# Refining a Nanobody against the Adapter Protein ClpS

The target is ClpS, the ATP-dependent Clp protease adapter protein, from Phycisphaerales.

Target sequence: MVTAAPRSKTDTRNRTKQPRLWHVILLDDDHHTYEYVIEMMMLVFAHSIERGFEIAETVDSEGRAICLTTHLELAELKREQMTSLGPDPRMEESAGPMTVLLEPADDGDDA

Starting design, a nanobody: QVQLVESGGGLVQPGRSLRLSCAASGYIIKNNLIAWYRQAPGKQRELVASIFPSGYTNYADSVKGRFTISRDNGKNTVYLQMNSLKPEDTAVYYCNVVARDYWGQGTQVTVSS

In silico complex, binder last:
């Protein structure tokens, strides 16, 4: 005799809204100078010149760097503000803005 | 306390001009990237123009050639000269100190025949 009792158990894993932080990521390209990146860090994020240089070096050496980790709405605004800076006037071959990505941060709620 | 106060908005006919002002108090803006944004009802806020400390400027394609952003550091004020206004320019206009995320309360611009 085969009986399969239906399980009335609903999935009690509550899918609460999970506030997520997002990384604002600057990608390297060959059409923007260190000075352009440092200025961006200071003008868009109020980073110190020392932090701006550190980020520029990370972009150059690793191809990408995190500029800010924050909630989605501010991250989206920062991406728009970064891309609004357009090409680097110091480089003739610079035709547009640097590329900016948004990525979910891991499950850390602080930081 | 920091305040940004926009002024100069109003109701105008298409083809006319307006000049918006953003006066800052409690914060000196001369070394900051300052931006004008606008938001029409039911739409997302969009960047209109920005001005660097150096005086370099950027514009959205939709306003290029018609709008001019400028800065008077002696008055701690940024301006948006808006020429050849179109109904599509109807919005609340906000100024923004980018690095500090300071915003004004906005000024309404309505372009209607």
């Amino acid at each position: 005799m085969v009986t399969a009792a239906p399980r009335s158990k609903t999935d009690t894993r509550n899918r609460t809204k999970q506030p997520r932080l997002w990384h604002v990521i600057l990608l390297d390209d060959d059409h923007h100078t260190y000075e352009y990146v440092i200025e961006m860090m200071m003008l868009v994020f109020a980073h110190s010149i020392e932090r701006g240089f550190e980020i520029a070096e990370t972009v150059d050496s690793e191809g990408r760097a995190i500029c800010l980790t924050t909630h989605l709405e501010l991250a989206e605004l920062k991406r728009e503000q970064m891309t609004s800076l357009g090409p680097d006037p110091r480089m003739e071959e610079s035709a547009g803005p640097m590329t900016v990505l948004l990525e979910p941060a891991d499950d850390g709620d602080d930081a | 306390q920091v305040q940004l106060v926009e002024s100069g908005g109003g109701l105008v006919q298409p083809g006319r001009s307006l000049r918006l002002s953003c006066a800052a108090s409690g914060y000196i803006i001369k070394n900051n990237l300052i931006a004008w944004y606008r938001q029409a009802p039911g739409k997302q806020r969009e960047l209109v123009a920005s001005i660097f400390p150096s005086g370099y400027t950027n514009y959205a394609d939709s306003v290029k050639g018609r709008f001019t952003i400028s800065r008077d550091n002696g008055k701690n004020t940024v301006y948006l000269q808006m020429n050849s206004l179109k109904p599509e320019d109807t919005a609340v206009y906000y100024c923004n100190v980018v690095a500090r995320d300071y915003w004004g309360q906005g000024t309404q611009v309505t372009v209607s025949s």

Every structure and every change in binding described here is computed; none has been measured in the laboratory.

## 1. Mutant A99T

On the predictions, I'd call A99T a loser for binding the target, set against the starting design, which is the first running best. Numbering runs sequentially along each chain. The binder's A99 lies in CDR3, where its backbone hydrogen-bonds to the backbone of the target's L43 and its small side chain rests against the target's A46. With threonine the model settles on no reliable pose, so the new contacts are unknown. Threonine is larger and more polar than alanine, and the added bulk may be unwelcome beside A46. The running best is unchanged.

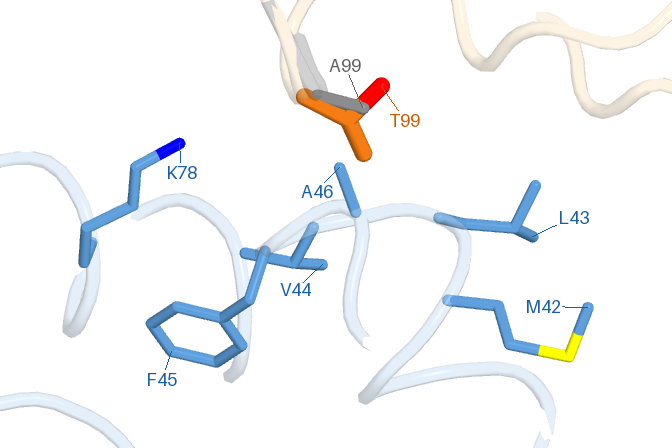
A99T, with the old side chain in gray, the new one in orange and target residues including L43, A46 and K78 in blue, laid onto the earlier design's pose. Only one of the repeated predictions is pictured each time, with dashes for its possible hydrogen bonds; only those that persist from model to model count as bonds in the text.

## 2. Mutant L33H

With L33H applied, binding to the target is presumably much reduced relative to the running best. The binder's L33, in CDR1, makes a hydrophobic contact with the target's L43, a helix residue. No trustworthy placement emerges for the histidine, so whether it still reaches L43 cannot be said. Histidine is polar where leucine is greasy, which probably makes it a poor partner for another leucine. L33 stays.

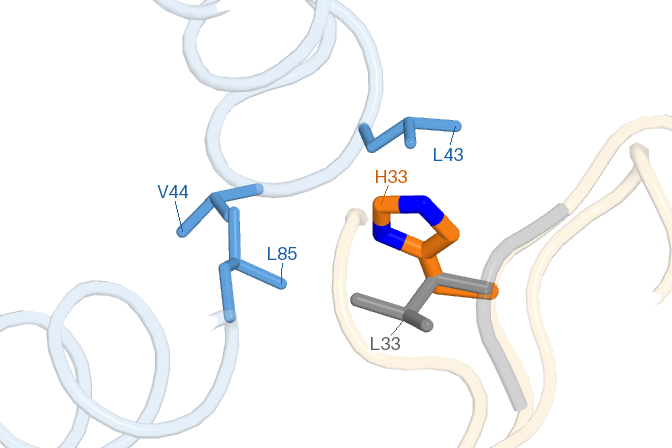
L33H laid onto the earlier design's pose, with target residues L43, V44 and L85.

## 3. Mutant L33V, N58Y

Affinity after L33V and N58Y together is predicted to stand far below that of the running best. L33 is the CDR1 residue that meets the target's L43. N58, in CDR2, uses its side chain to hydrogen-bond to the backbone of the target's S84. Neither new residue is placed with confidence. Valine is smaller than leucine and may fill the space against L43 less well, while tyrosine is far bulkier than asparagine. Because the two mutations arrive together, the loss cannot be assigned to either one. Both are dropped.

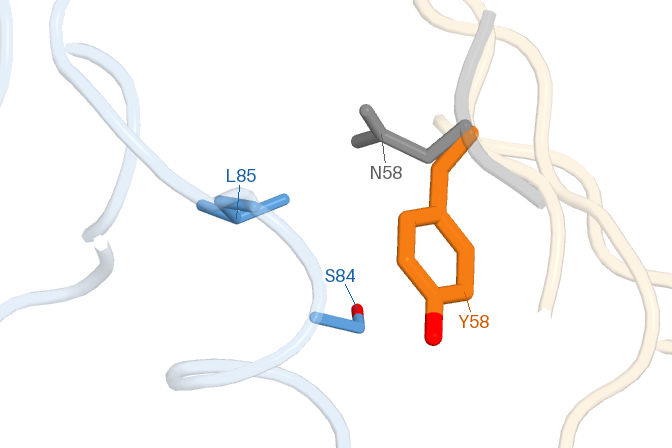
N58Y laid onto the earlier design's pose, with target residues S84 and L85.

## 4. Mutant P53L

I'd call P53L a clear loser for binding the target, as predicted against the running best. The binder's P53 sits in CDR2 and touches the target's L43. Leucine is also hydrophobic, so a simple count of greasy surface would not foresee so large a drop. The model gives no dependable pose for the variant. Proline is the more compact and rigid residue, and that may be what suits this spot. P53 is kept.

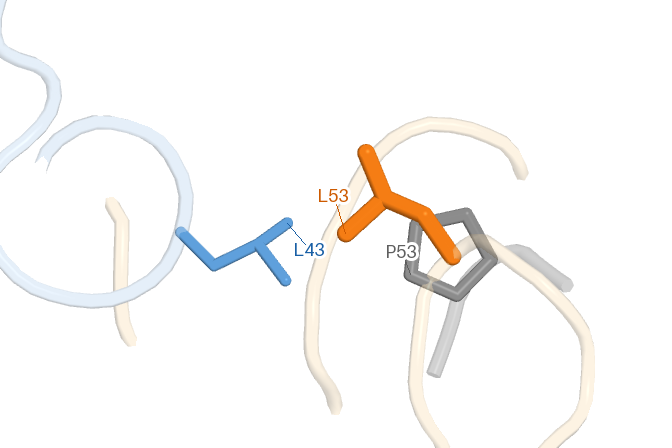
P53L laid onto the earlier design's pose, with target residue L43.

## 5. Mutant F52L, N58K

With F52L and N58K applied, binding to the target is presumably reduced compared with the running best. In CDR2, the binder's F52 lies against two target leucines, L43 and L85, and N58 holds the backbone of S84 through its side chain. The variant's pose is too uncertain to show what replaces these contacts. Leucine lacks the aromatic ring of phenylalanine, so it probably covers the two target leucines less fully. Lysine's share in the result remains open, since it is tried only alongside F52L. Neither mutation is carried forward.

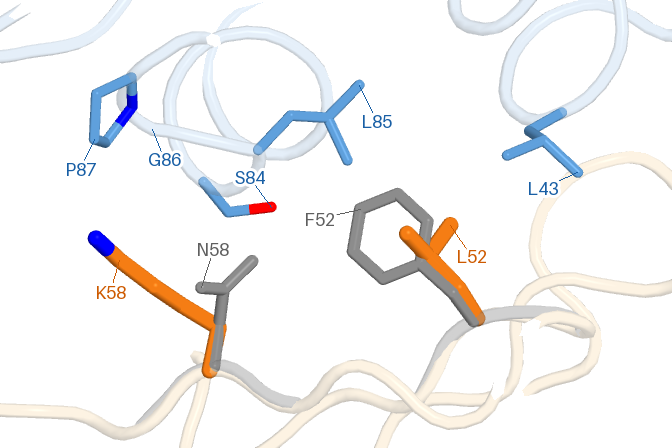
F52L and N58K laid onto the earlier design's pose, with target residues including L43, S84 and L85.

## 6. Mutant F52L, N58L

Affinity after F52L and N58L is predicted to stand far below that of the running best. The first mutation again exchanges the ring that faces the target's L43 and L85 for a smaller side chain. The second puts leucine where N58 hydrogen-bonds to the backbone of S84. The model is unsure of the new pose, but one point is plain chemistry: leucine's side chain cannot form a hydrogen bond. That may add to the cost, though the pair does not show how much each mutation contributes. Both positions keep their residues.

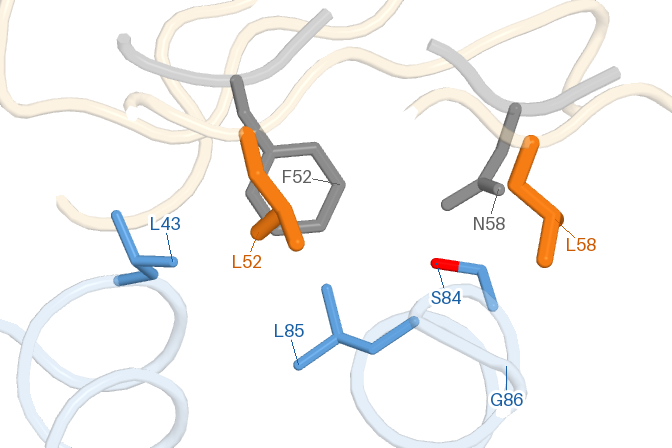
F52L and N58L, with target residues L43, S84, L85 and G86.

## 7. Mutant I28T

I'd call I28T a loser for binding the target, on a prediction that puts it below the running best. The binder's I28 belongs to CDR1 but has no steady contact with the target, and threonine's pose is not reliably predicted. The mutation trades a hydrophobic side chain for a polar one. The contacts offer no explanation for the loss; an indirect effect within the nanobody is possible but not shown. I28 remains.

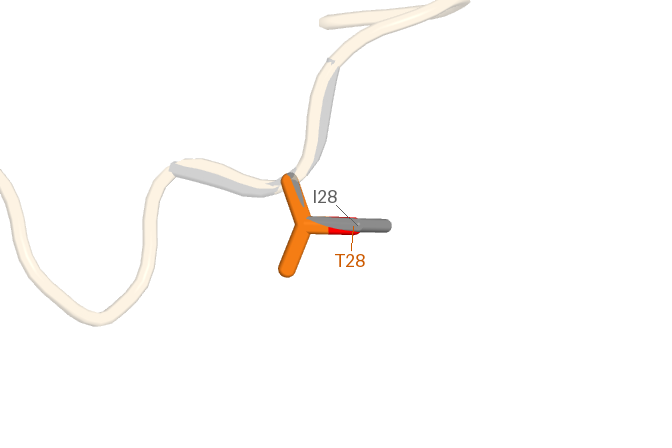
I28T laid onto the earlier design's pose, with no target residue close enough to be drawn.

## 8. Mutant A99P

With A99P applied, binding to the target is presumably much reduced against the running best. This is the CDR3 position whose backbone bonds to that of the target's L43 and whose side chain lies against A46. The model finds no firm pose for the proline variant. Proline is bulkier than alanine and restricts the backbone, a likely handicap where the backbone itself makes a contact. A99 holds its place.

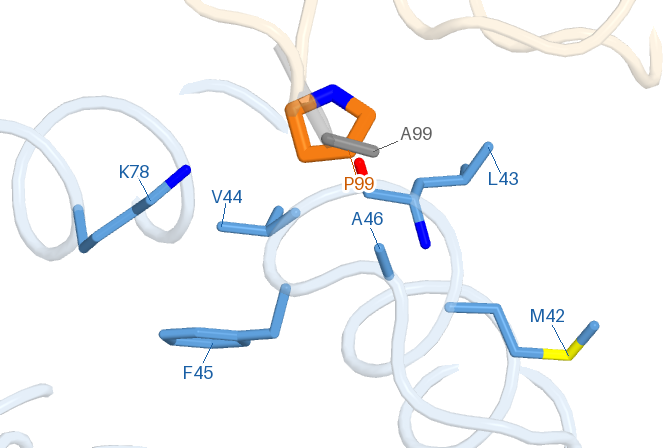
A99P, with target residues including L43, V44, A46 and K78.

## 9. Mutant L33I

Affinity after L33I is predicted to stand far below that of the running best. Isoleucine has the same number of atoms as leucine and is just as hydrophobic, yet the model no longer places the CDR1 residue confidently against the target's L43. The difference lies in where the side chain branches, so its shape may matter here as well as its greasiness. This is a single mutation, so the predicted loss belongs to position 33 alone. L33 stays.

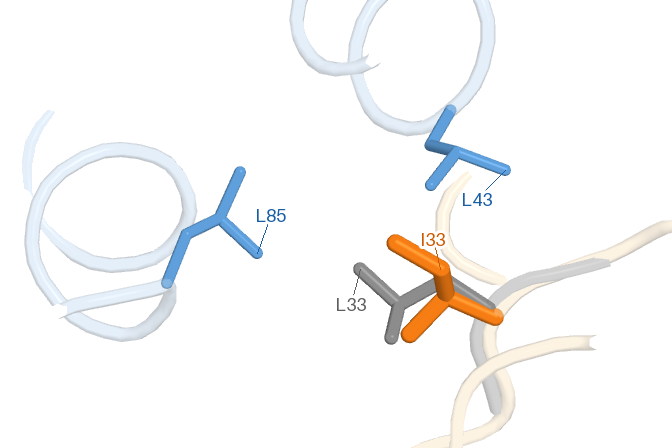
L33I laid onto the earlier design's pose, with target residues L43 and L85.

## 10. Mutant N58D

I'd call N58D a decided loser for binding the target, as predicted against the running best. The side chain of N58 hydrogen-bonds to the backbone of the target's S84 from CDR2. Aspartate is almost the same size as asparagine but carries a negative charge, and its pose is not settled. Since size hardly changes, the charge is the likeliest source of the trouble. N58 is retained.

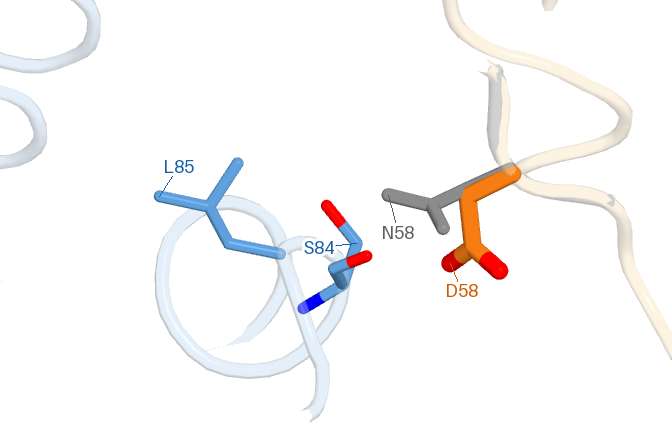
N58D laid onto the earlier design's pose, with target residues S84 and L85.

## 11. Mutant N58R

With N58R applied, binding to the target is presumably much enhanced over the running best. The arginine side chain keeps the hydrogen bond to the backbone of the target's S84 that asparagine made, and it adds a contact with L85. Arginine is longer than asparagine and has both a polar, charged end and a greasy stem, so it can plausibly serve both neighbors at once. This mutant becomes the running best, and R58 is carried forward.

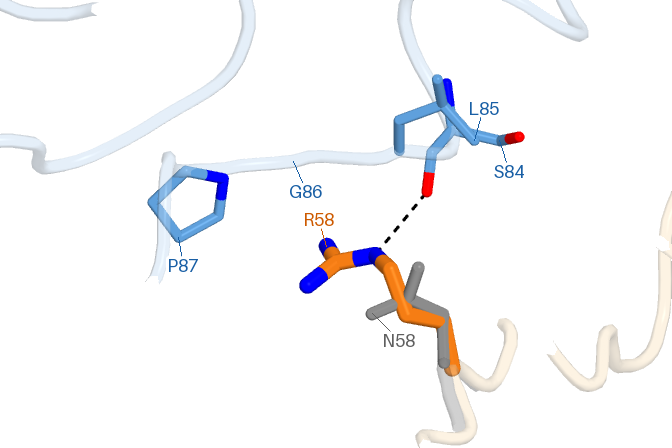
N58R, with target residues S84, L85, G86 and P87.

## 12. Mutant N31D

Affinity after N31D is predicted to stand above that of the new running best. The binder's N31, in CDR1, only grazes the target's L43, and so does D31. The mutation exchanges a neutral side chain for a negatively charged one of similar size. The charge may help in some way, but the contacts are the same before and after and do not explain the gain. N31D joins N58R in the running best.

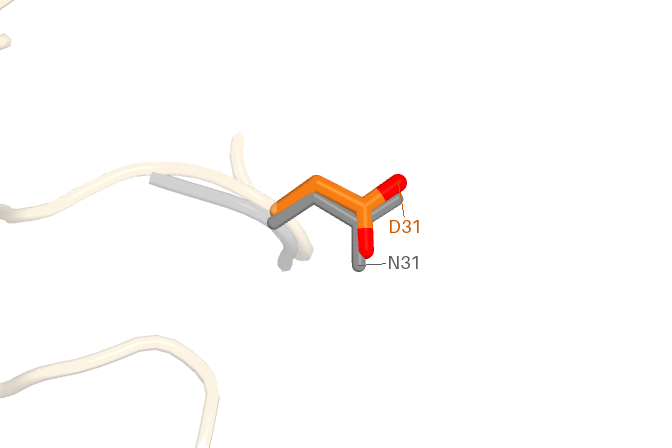
N31D, with no target residue close enough to be drawn.

## 13. Mutant N32D, F52Y

I'd call N32D with F52Y a winner for binding the target, as predicted against the running best. N32, in CDR1, has no lasting contact with the target, and neither has D32. In CDR2, Y52 lies against the target's L43 and L85 just as F52 did. Tyrosine keeps the aromatic ring and adds a hydroxyl group, so the hydrophobic contact plausibly survives. The listed contacts do not account for the improvement, and nothing here separates the two mutations. Both are carried forward.

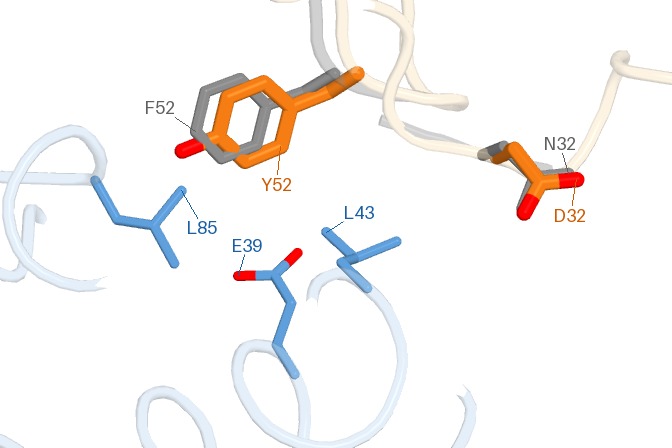
N32D and F52Y, with target residues E39, L43 and L85.

## 14. Mutant R58N

With R58N applied, binding to the target is presumably reduced from that of the running best. This mutation restores the original asparagine within the improved design. N58 again hydrogen-bonds to the backbone of the target's S84, but the contact that R58 made with L85 is gone. Elsewhere, the binder's A99 gains a contact with L43, which evidently does not make up the difference. The shorter side chain probably leaves L85 less well covered. R58 stays.

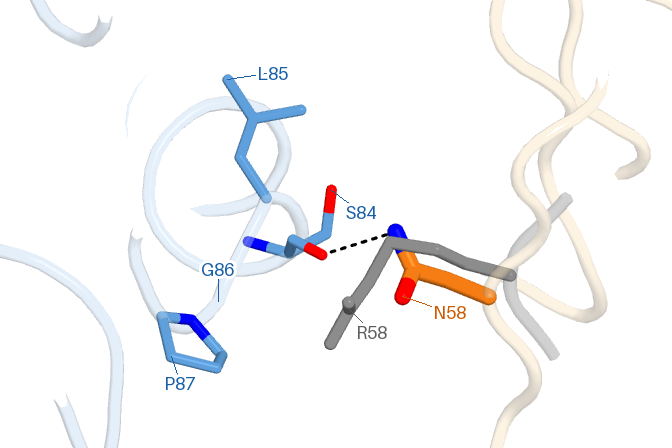
R58N, with target residues S84, L85, G86 and P87.

## 15. Mutant V98D

Affinity after V98D is predicted to stand far below that of the running best. V98, in CDR3, has its side chain against the target's V44 and Q81, while its backbone hydrogen-bonds to K78. The model offers no confident placement for aspartate. A charged side chain is a poor match for the hydrophobic V44, which probably accounts for much of the loss. V98 is kept.

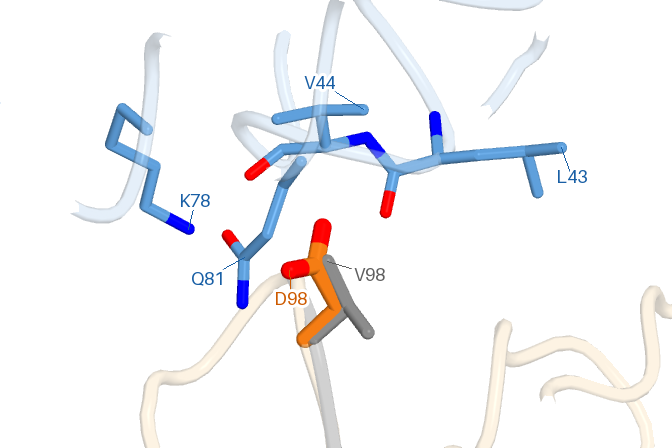
V98D laid onto the earlier design's pose, with target residues L43, V44, K78 and Q81.

## 16. Mutant P53Y

I'd call P53Y a heavy loser for binding the target, as predicted against the running best. Here the pose is clear, and on paper it looks richer: Y53 keeps the CDR2 contact with the target's L43 and adds a hydrogen bond to E39. The contacts therefore do not explain the drop. Tyrosine is much larger than proline, and accommodating it may cost more than the new bond returns. P53 remains.

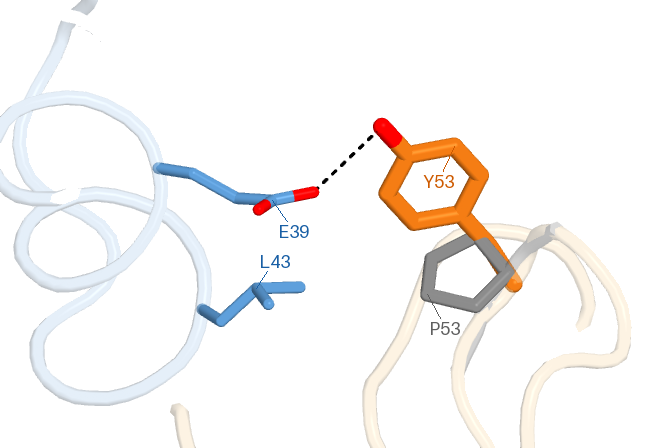
P53Y, with target residues E39 and L43.

## 17. Mutant Y52L

With Y52L applied, binding to the target is presumably reduced relative to the running best. Y52 makes firm contact with the target's L43 and L85 from CDR2, whereas L52 only brushes them. The binder's A99 picks up a contact with L43, without rescuing the prediction. Leucine is smaller than tyrosine and has no ring, which fits the weaker coverage. Y52 is retained.

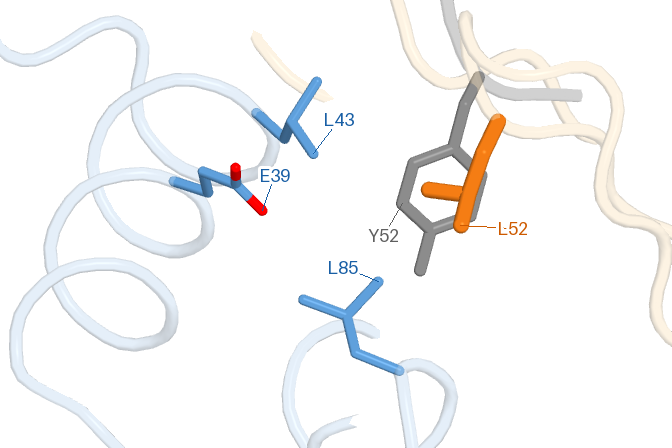
Y52L, with target residues E39, L43 and L85.

## 18. Mutant P53I, V98G

Affinity after P53I and V98G is predicted to stand far below that of the running best. P53 touches the target's L43 from CDR2; V98 meets V44 and Q81 from CDR3 and hydrogen-bonds to K78 through its backbone. The variant has no dependable pose. Glycine has no side chain to offer V44, a probable weakness, while isoleucine is bulkier than proline. The pair leaves their separate effects unresolved, and neither is adopted.

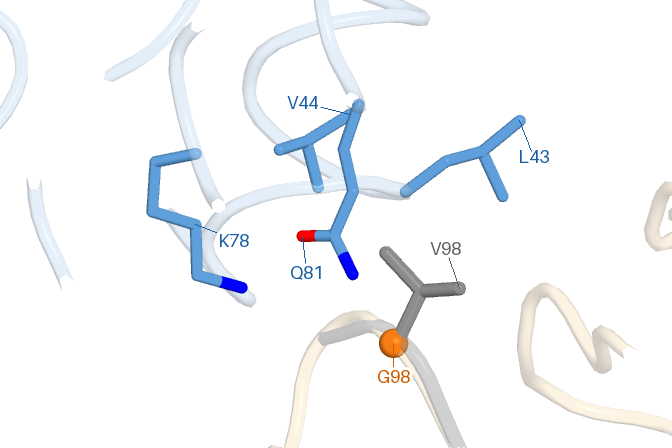
V98G laid onto the earlier design's pose, with target residues L43, V44, K78 and Q81.

## 19. Mutant N96Q, D101E

I'd call N96Q with D101E a loser for binding the target, as predicted against the running best. Both residues are in CDR3. Q96 keeps the hydrogen bond that N96 makes to the target's Q81. D101 has only marginal contact with L74 and L77, while the longer E101 settles against L74. An acidic group beside a leucine is a doubtful gain, but the contacts give no firm reason for the loss, and the two mutations are not separated. The running best stands.

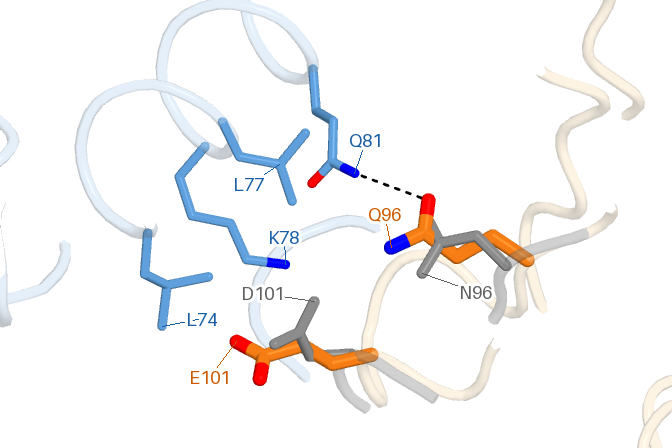
N96Q and D101E, with target residues L74, L77, K78 and Q81.

## The final design

The overall best is the design reached with N32D and F52Y, which also carries N58R and N31D. Its affinity is predicted to stand far above that of the starting design.

Final design: QVQLVESGGGLVQPGRSLRLSCAASGYIIKDDLIAWYRQAPGKQRELVASIYPSGYTRYADSVKGRFTISRDNGKNTVYLQMNSLKPEDTAVYYCNVVARDYWGQGTQVTVSS

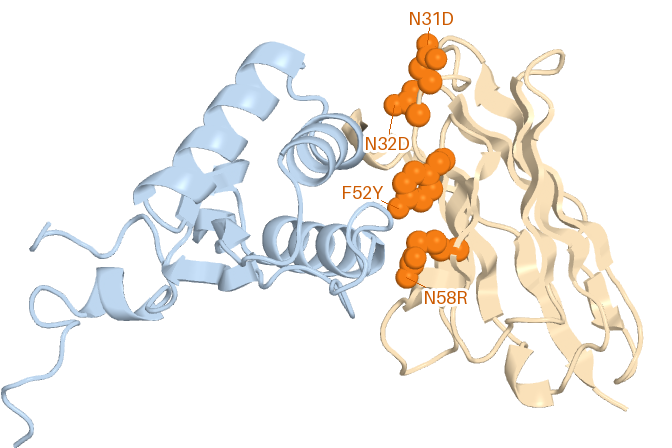
The whole final complex, with the target in pale blue, the binder in pale orange and the side chains that differ from the start as orange spheres.

## What this target wants from a binder

The predictions favor a binder that covers the target's L43 and L85 with hydrophobic side chains and secures the edges with hydrogen bonds. Position 33 wants leucine: histidine and isoleucine each fail alone, and valine fails in a pair. Position 52 wants an aromatic ring. Phenylalanine and tyrosine both make the contact, while leucine loses alone and in two pairs. Position 53 favors compact proline over leucine or tyrosine, and probably over isoleucine, which is tried only with V98G.

Position 58 rewards a long side chain that can hydrogen-bond to the backbone of S84 and also reach L85. Arginine does both and beats asparagine in either direction of exchange. Aspartate is predicted to be much worse; tyrosine, lysine and leucine appear only in losing pairs, so their own effects are less certain.

In CDR3, position 99 favors small alanine, and position 98 a modest hydrophobic residue such as valine. Aspartate there is strongly disfavored, and glycine is suspect. N96 and D101 are best left together as they are, since their joint replacement loses.

Negative charge has no single rule. It is unfavorable at 58 and 98, favorable at 31, and acceptable at 32 alongside F52Y. The broader caution is that added contacts do not guarantee a better prediction, as P53Y shows, and that a residue without steady contact, such as I28, can still matter.